# Mutating an antibody Fv against O27280

An arginine sits in a loop of the target, UniProt O27280, with light-chain tyrosines of the starting antibody Fv gathered around it.

Target sequence: MDSMNVPEVLEIKRIVEESESVKTFIFSWDFRREVRPGQFVMVWDFRDEKPMSVSLIDPVRSEIGISIRRVGEFTDRVHGLSEGDLLGIRGPYGRGFELMGRDILLVGGGIGMAPLAALADEATARGMRVDALVAARTADELLFLDRLEAAGVNISTCTDDGSCGFKGFAHERLLTLEENHDMAAVCGPEPMMFQVMRILDERDVPAQLSLERYMKCAVGICGQCCLDDTGFRVCAEGPVFWSQELSRVREFGRYRRDPAGRRVPW

Starting Fv: VH: QVQLQQSGPGLVKPSQTLSLTCAISGDSVSSDSAYWNWIRQSPSRGLEWLGRTYYTSKWYNEYAVSVKSRITINPDTSKNQFSLQLNSVTPEDTAVYYCAREYPRDYYGMDVWGQGTLVTVSS VL: QSVLTQPPSASGTPGQRVTISCSGSSSNIGSYYVYWYQQLPGTAPKLLIYGNDRRPSGVPDRFSGSKSGTSASLAITGLQAEDEADYYCQSYDNSLSGYVFGGGTKLTVL

Backbone model:
Amino acid sequence: MDSMNVPEVLEIKRIVEESESVKTFIFSWDFRREVRPGQFVMVWDFRDEKPMSVSLIDPVRSEIGISIRRVGEFTDRVHGLSEGDLLGIRGPYGRGFELMGRDILLVGGGIGMAPLAALADEATARGMRVDALVAARTADELLFLDRLEAAGVNISTCTDDGSCGFKGFAHERLLTLEENHDMAAVCGPEPMMFQVMRILDERDVPAQLSLERYMKCAVGICGQCCLDDTGFRVCAEGPVFWSQELSRVREFGRYRRDPAGRRVPW
Amino acid sequence: QVQLQQSGPGLVKPSQTLSLTCAISGDSVSSDSAYWNWIRQSPSRGLEWLGRTYYTSKWYNEYAVSVKSRITINPDTSKNQFSLQLNSVTPEDTAVYYCAREYPRDYYGMDVWGQGTLVTVSS
Amino acid sequence: QSVLTQPPSASGTPGQRVTISCSGSSSNIGSYYVYWYQQLPGTAPKLLIYGNDRRPSGVPDRFSGSKSGTSASLAITGLQAEDEADYYCQSYDNSLSGYVFGGGTKLTVL
Repeated sequence: MDSMNVPEVLEIKRIVEESESVKTFIFSWDFRREVRPGQFVMVWDFRDEKPMSVSLIDPVRSEIGISIRRVGEFTDRVHGLSEGDLLGIRGPYGRGFELMGRDILLVGGGIGMAPLAALADEATARGMRVDALVAARTADELLFLDRLEAAGVNISTCTDDGSCGFKGFAHERLLTLEENHDMAAVCGPEPMMFQVMRILDERDVPAQLSLERYMKCAVGICGQCCLDDTGFRVCAEGPVFWSQELSRVREFGRYRRDPAGRRVPW
Repeated sequence: QVQLQQSGPGLVKPSQTLSLTCAISGDSVSSDSAYWNWIRQSPSRGLEWLGRTYYTSKWYNEYAVSVKSRITINPDTSKNQFSLQLNSVTPEDTAVYYCAREYPRDYYGMDVWGQGTLVTVSS
Repeated sequence: QSVLTQPPSASGTPGQRVTISCSGSSSNIGSYYVYWYQQLPGTAPKLLIYGNDRRPSGVPDRFSGSKSGTSASLAITGLQAEDEADYYCQSYDNSLSGYVFGGGTKLTVL
């Protein structure tokens, strides 16, 4: 078709260590090409290719950033790279977040804060009031707090172990927060997103949630990213879905599928 | 306030070179936050982007494929201006020519335009 | 010919809503930002919408842009007599390696 589906080989301009396990890799980007918060790119290390959310969209510096958590062999190799090393990037792909109203709530768990940090930058640039609930297992895993504060975001934190902010899960903290947002954007572990979605639906807050599924082609051909019941392809119709789209998906928040296609509880 | 003032002859004979100048006030031609474009407009073709020049660590040019073999866009830092040269013109090059500043940061687009110069190519 | 397709004309009455479409392809609008320009008679184009849906300072909020797939739209609400102008969409085209404009839409206010 065209060259947009072929990886472009880019030099790592800068690496930011966000935590012990998370690094942000920054590249020069030609911003004539559109990229939206909530979209993803396929990152190619010349051996394997994995989807990663865009966490920084900085047209002033002509930079794009991709935050990657070390969780396996591919991400271990990428974390071993240095500034000046090369990665292949193709995309962006998928549907990004839509902003509406004047007051937005962000609810992020762990690396799920990456696409929400990009959204926070856009929302604040548009003059929206931004509240963020940032969740992690422990204080050292809370991501982007300094960046969000510098952007003027009102931050609430929660940690499973209570080492920072509210002790407990994101949905438990959410019950103690203000209920008068025009919209919400949610990204993190799927069980967390399910519980948060239920609360937001009860409050009549329109919510968009970013899902992760296994991806291979990223353009909707192979079917590896499909959701049960609806056949939505996360790489084509998502990764960002409205809560009402997900309410018809029994899989969401309840089970996943292993590589053999069998249902496995979260 | 950034302003662009165009100058140059309005009549050019076929096969000759069309030459226009765009003087910049309120900004610098070598600014790393501005790209300097030429666009033309005719009844038959509408708006047509011709090319741009800009400075980051060095000077860069980008030209439309349709005119790439005939066009040159040059900055002049000492006079704070940039020029258009279009070689071997034909009557099909008759148009109103505009210069425009593009603010590429924040994908803002072409936010300041010159007043336009009608160039007629005729014997 | 124009890479981006616009209707050659549009019309409306004062106070009404008018939309102007801009159709492209995956090599331009599908992957690149869309801009809109207003051109009043005898003047240079003026930037009206950038980044698909943003307004520069000084552009009234009755002008709005949107993009879906390979198509973009400019909406004008509360139509006024001074909105009578030509409107152009613009994007970047990867296959042509350059900026491309729509053919323009002449808006008449009845």

All structures and effects on binding here come from computational prediction, and none from laboratory measurement. Numbering runs sequentially along each chain, and binder residues are marked heavy or light.

The arginine is target R32. The light chain covers target F31 to V35, while heavy CDR-H3 reaches a second loop at target P59 and V60. Each candidate is made from the best design so far, the parent.

## Candidate 1: heavy R52E, light Y33L

Heavy R52 lies near the like charge of target R32. Light Y33 rests against target F31, R33 and E34 and hydrogen-bonds to the backbone of target R32 and V35.

Consider this pair, which tends to worsen predicted binding. The starting design remains the parent. The complex has no reliable placement, so new contacts cannot be read. Losing the tyrosine may outweigh any relief of repulsion, but neither mutation is tested alone.

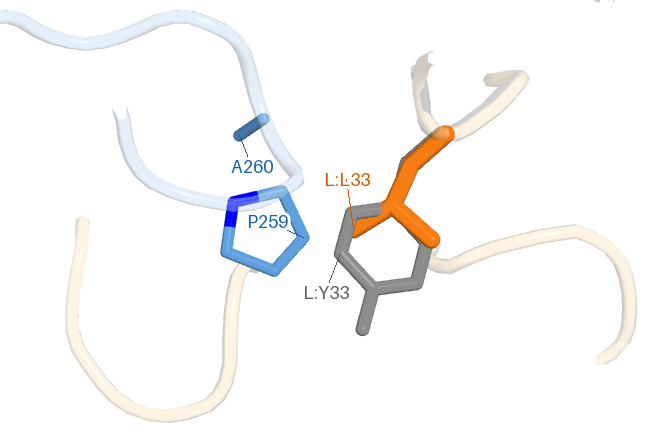
Light Y33L, with the old binder overlaid on the new pose, shows the old side chain in gray, the new in orange, and target P259 and A260 in blue. The close-ups each come from a single predicted structure, whose polar contacts are dashed; the text follows the consensus of the predictions, so the two can differ.

## Candidate 2: heavy Y35A/P104K

Heavy Y35, in CDR-H1, has no lasting target contact, and heavy P104, in CDR-H3, only grazes target P59.

With both applied, predicted binding is greatly enhanced, and this becomes the parent. The alanine still makes no stable contact and the lysine only grazes the same residue, so contacts do not explain the gain.

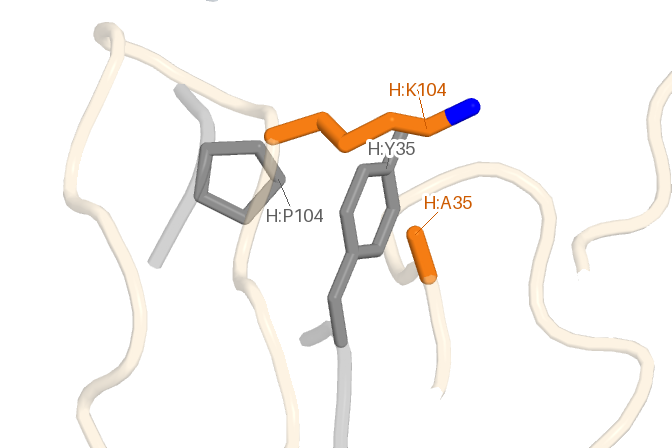
Heavy Y35A/P104K, with no target residue near enough to draw.

## Candidate 3: heavy K104H

Heavy K104 only brushes target P59.

Introduce histidine and what you get is an improvement in computed binding, which is carried forward. Heavy H104 settles against target V60 as heavy R105 leaves it. Heavy D106 now lies against target F31 and R32, though near the like charge of target D30. The benefit may come from this reseating of CDR-H3.

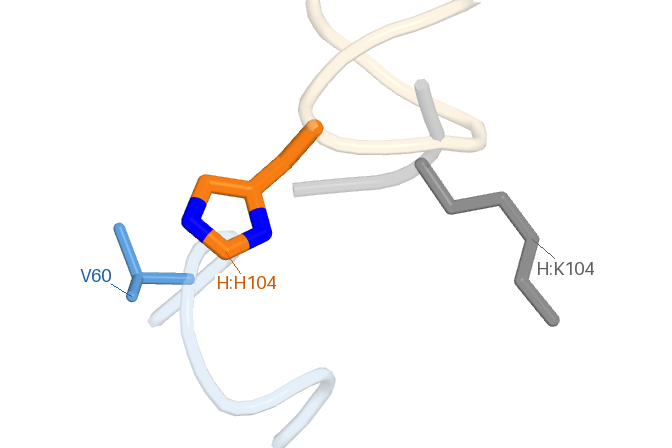
Heavy K104H beside target V60.

## Candidate 4: heavy H104P/D106H

Heavy H104 contacts target V60. Heavy D106 leans on target F31 and R32, forms a salt bridge with the latter, and sits near target D30.

Our calculations indicate that the pair is roughly neutral toward complex formation, so the parent stays. Heavy H106 keeps only target F31, and the proline makes no stable contact. Heavy Y108 picks up target P59 and V60, and light Y32 reaches target M4. These contacts and the eased repulsion may offset the lost salt bridge.

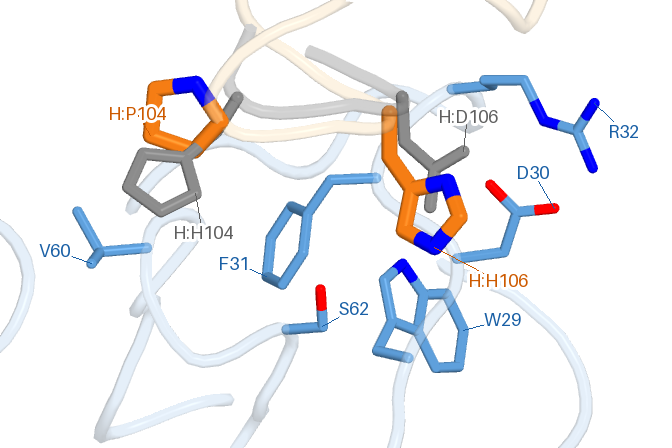
Heavy H104P/D106H among target D30, F31, R32 and V60.

## Candidate 5: heavy H104P, light G30K

Heavy H104 rests on target V60, while light G30, in CDR-L1, has no regular partner.

Consider these mutations, which tend to leave modelled binding alone and are not kept. Light K30 only skims target E34, probably too lightly for the opposite charges to matter. Heavy Y108 again covers target P59 and V60, plausibly standing in for the histidine.

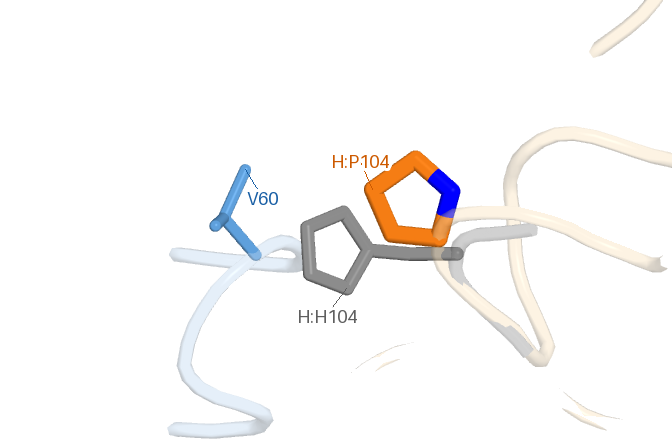
Heavy H104P near target V60.

## Candidate 6: heavy H104P/R105S

Heavy H104 touches target V60, and its neighbor heavy R105 has no persistent contact.

With both applied, binding is predicted to be maintained, and the parent is unchanged. Heavy S105 hydrogen-bonds to the backbone of target P59, the proline meets target V60, and heavy Y108 contacts both. Light Y32 gains target M4, while heavy D106 loses target F31. The loop seems to have several comparable arrangements.

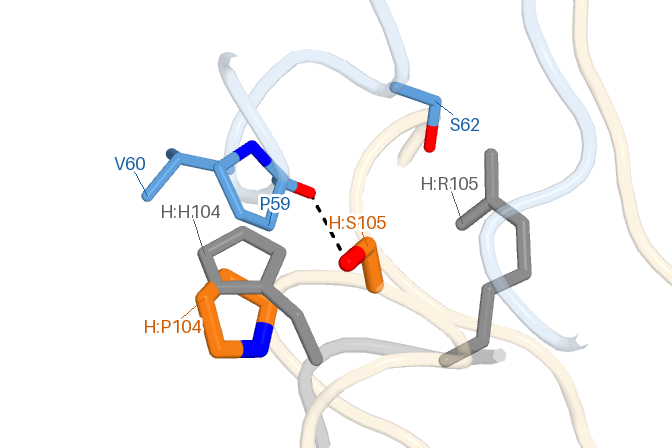
Heavy H104P/R105S with target P59, V60 and S62.

## Candidate 7: heavy H104P, light Y99E

Heavy H104 sits on target V60, and light Y99, in CDR-L3, lies against target R32.

Introduce these two and what you get is a steep decline in predicted binding, so they are dropped. No trustworthy pose emerges. Since the proline is tolerated in earlier candidates, suspicion falls on light Y99E. An aromatic ring offers arginine a broad surface that an opposite charge may not replace.

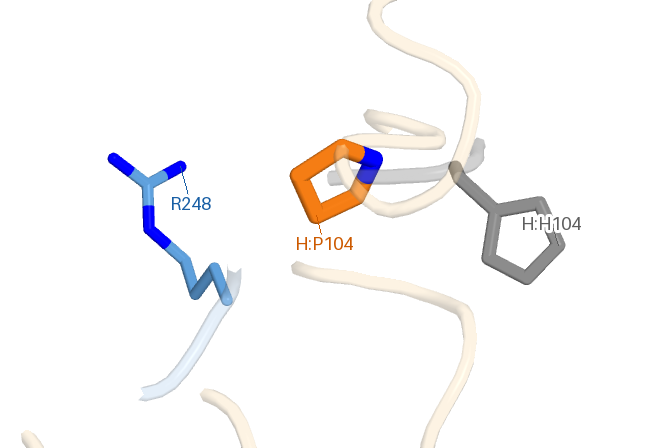
Heavy H104P, with the old binder overlaid on the new pose and target R248 drawn.

## Candidate 8: heavy H104P, light Q90L

Heavy H104 contacts target V60, whereas light Q90, in CDR-L3, has no steady hold on the target.

Our calculations indicate that this pair disfavors complex formation, and the parent stays. Light L90 makes no stable contact either, the proline brushes target P59 and V60, and heavy D106 presses against target D30. Crowding those acids, or losing a glutamine that may support CDR-L3, could account for the decline.

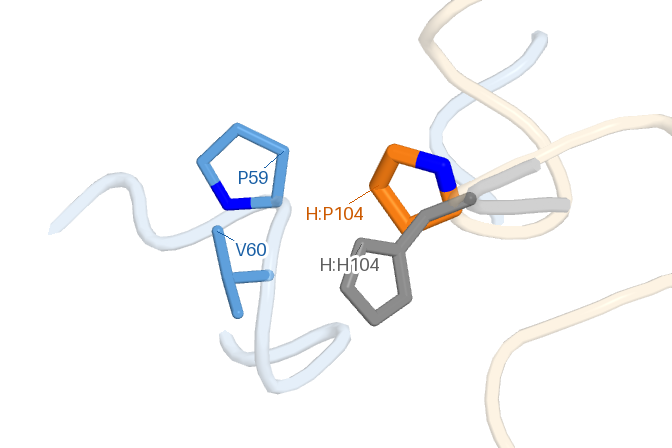
Heavy H104P with target P59 and V60.

## Candidate 9: heavy N61Y/Y103F/H104P, light Y35W

Of the residues replaced, only heavy H104 has a lasting contact, with target V60. Heavy N61 is in CDR-H2, heavy Y103 in CDR-H3 and light Y35 in CDR-L1.

Consider this set, which tends to improve predicted binding slightly and becomes the parent. Light W35 reaches target R32, while the mutated heavy residues make no stable contact. Heavy Y108 covers target P59 and V60, and light Y32 gains target M4. A larger ring beside the arginine may help, but its share cannot be separated.

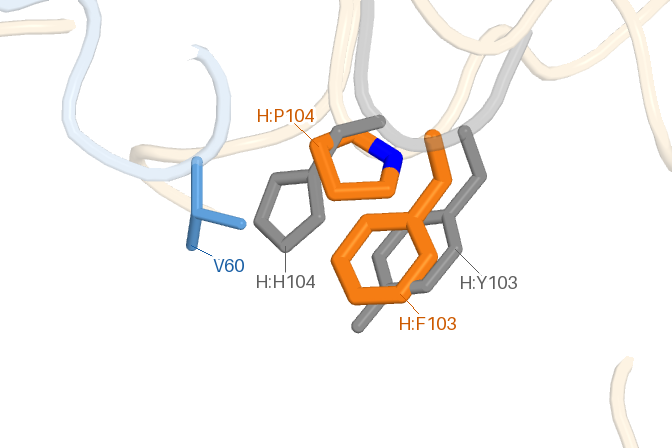
Heavy Y103F/H104P near target V60.

## Candidate 10: light S31D

Light S31 touches target M4 and shares a backbone hydrogen bond with target E34.

With this mutation applied, computed binding is about the same, and the parent is retained. The aspartate keeps both contacts but lies near the like charge of target D2, and light Y32 and N94 lose target M4. The tolerance may reflect a hydrogen bond that needs no particular side chain.

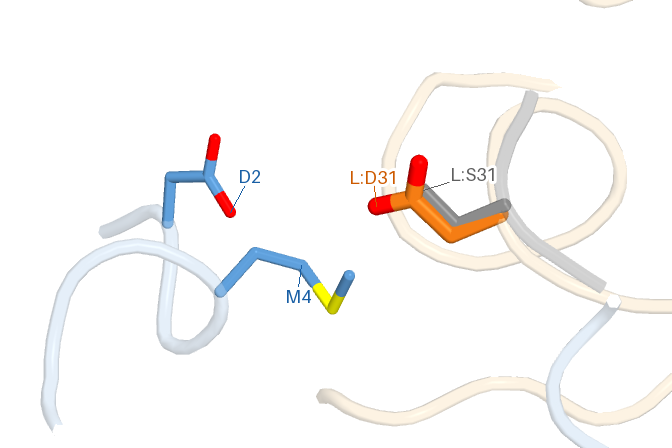
Light S31D with target D2 and M4.

## Candidate 11: heavy Y107F, light Y33R

Heavy Y107 rests on target P59. Light Y33 spans target F31 through E34 and hydrogen-bonds to the backbone of target R32 and V35.

Introduce both and what you get is a large decline in modelled binding, so neither is kept. Heavy F107 still meets target P59, although heavy Y108 loses it. Light R33 keeps the hydrogen bonds and adds one to the backbone of target F31, but now packs only against target E34. Trading a ring for a positive charge beside target R32 and R33 is the likelier cause.

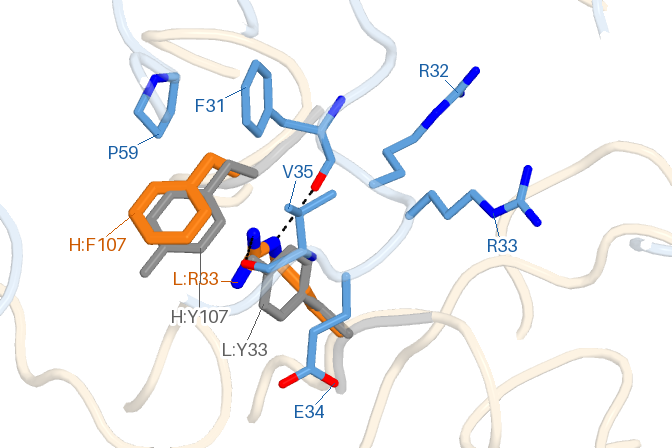
Heavy Y107F and light Y33R with target F31 through V35 and P59.

## Candidate 12: heavy F103Y/P104T

Neither heavy F103 nor heavy P104 consistently touches the target.

Our calculations indicate that the pair strongly disfavors complex formation, and it is discarded. The threonine only grazes target P59, but its neighbors shift. Heavy D106 stops packing against target F31 and R32 and forms a backbone hydrogen bond with target P59. Heavy R105 gains target V60, and heavy Y107 gains target F31. CDR-H3 seems to adopt a less suitable shape.

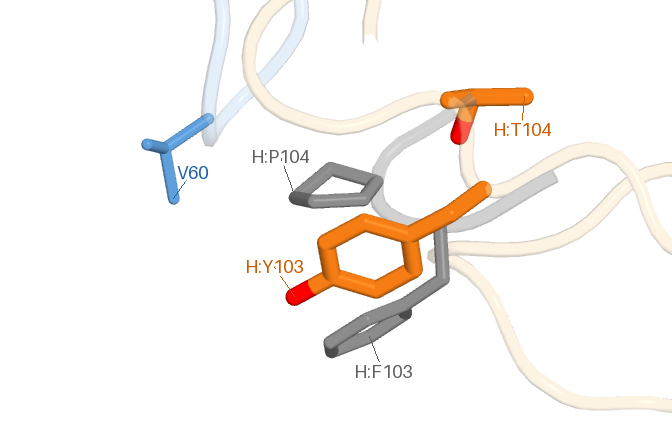
Heavy F103Y/P104T near target V60.

## Candidate 13: heavy R105L

Heavy R105 has no regular target partner in this parent.

Consider leucine here, which tends to leave predicted binding alone, so the parent stands. The leucine finds no partner either, which probably explains the tolerance. Light Y32 and N94 lose contacts near the target's N-terminus at little apparent cost.

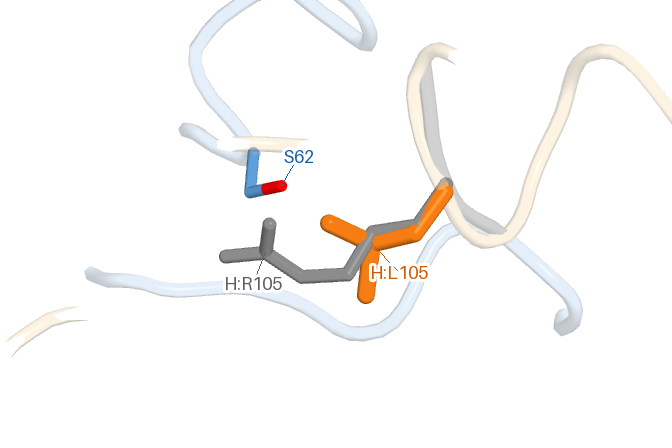
Heavy R105L near target S62.

## Candidate 14: heavy S33T/F103Y, light S31D

Heavy S33 and F103 lack stable contacts, while light S31 touches target M4 and the backbone of target E34.

With all three applied, binding is expected to be maintained, and the parent stays. Heavy T33 skims target V60, light D31 keeps the serine's contacts, and light R54 hydrogen-bonds to the backbone of target A125. Heavy F103Y is tolerated here, which suggests that heavy P104T drives the loss in candidate 12.

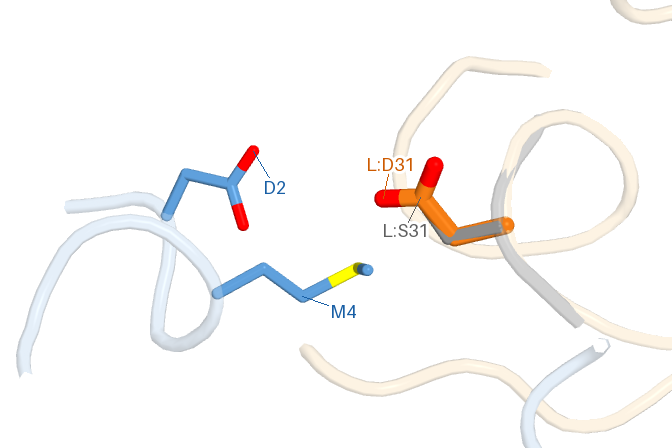
Light S31D beside target D2 and M4.

## The overall best design

Candidate 9 is the best, with predicted binding far better than the start and a confidently modelled interface. It carries heavy Y35A/N61Y/Y103F and light Y35W, with heavy position 104 back at proline.

Final Fv: VH: QVQLQQSGPGLVKPSQTLSLTCAISGDSVSSDSAAWNWIRQSPSRGLEWLGRTYYTSKWYYEYAVSVKSRITINPDTSKNQFSLQLNSVTPEDTAVYYCAREFPRDYYGMDVWGQGTLVTVSS VL: QSVLTQPPSASGTPGQRVTISCSGSSSNIGSYYVWWYQQLPGTAPKLLIYGNDRRPSGVPDRFSGSKSGTSASLAITGLQAEDEADYYCQSYDNSLSGYVFGGGTKLTVL

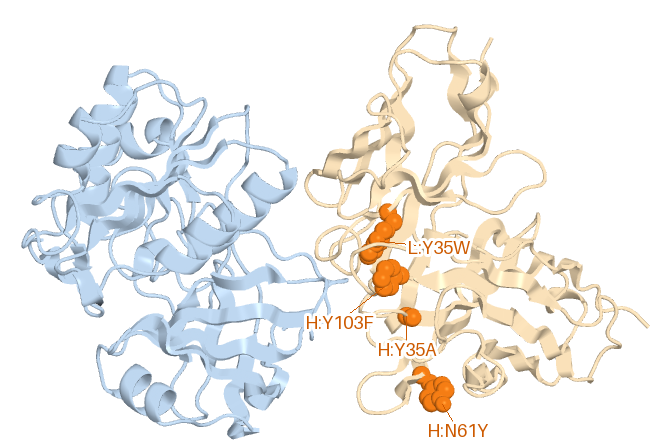
The whole final complex, with the target in pale blue, the binder in pale orange and side chains that differ from the start as orange spheres.

## What this target wants

The predictions favor aromatic side chains around target R32, at light Y32, Y33, W35, Y92 and Y99, with salt bridges from heavy E62 and D106, although the latter appears replaceable by histidine. In the best model, heavy Y107 and Y108 cover the nonpolar patch at target P59 and V60. Light N52, light K67 and the backbone of light S31 hold target E34, and light D53 pairs with target R126.

Residues with little contact also seem to matter. The largest predicted gain arrives with heavy Y35A/P104K, of which only the alanine remains. Histidine or proline suits heavy position 104, while heavy 105 and light 31 tolerate the changes tried.

The predictions disfavor candidates that replace the rings at light Y33 or Y99, or that carry light Q90L or heavy P104T, although each of these is tested only alongside another mutation.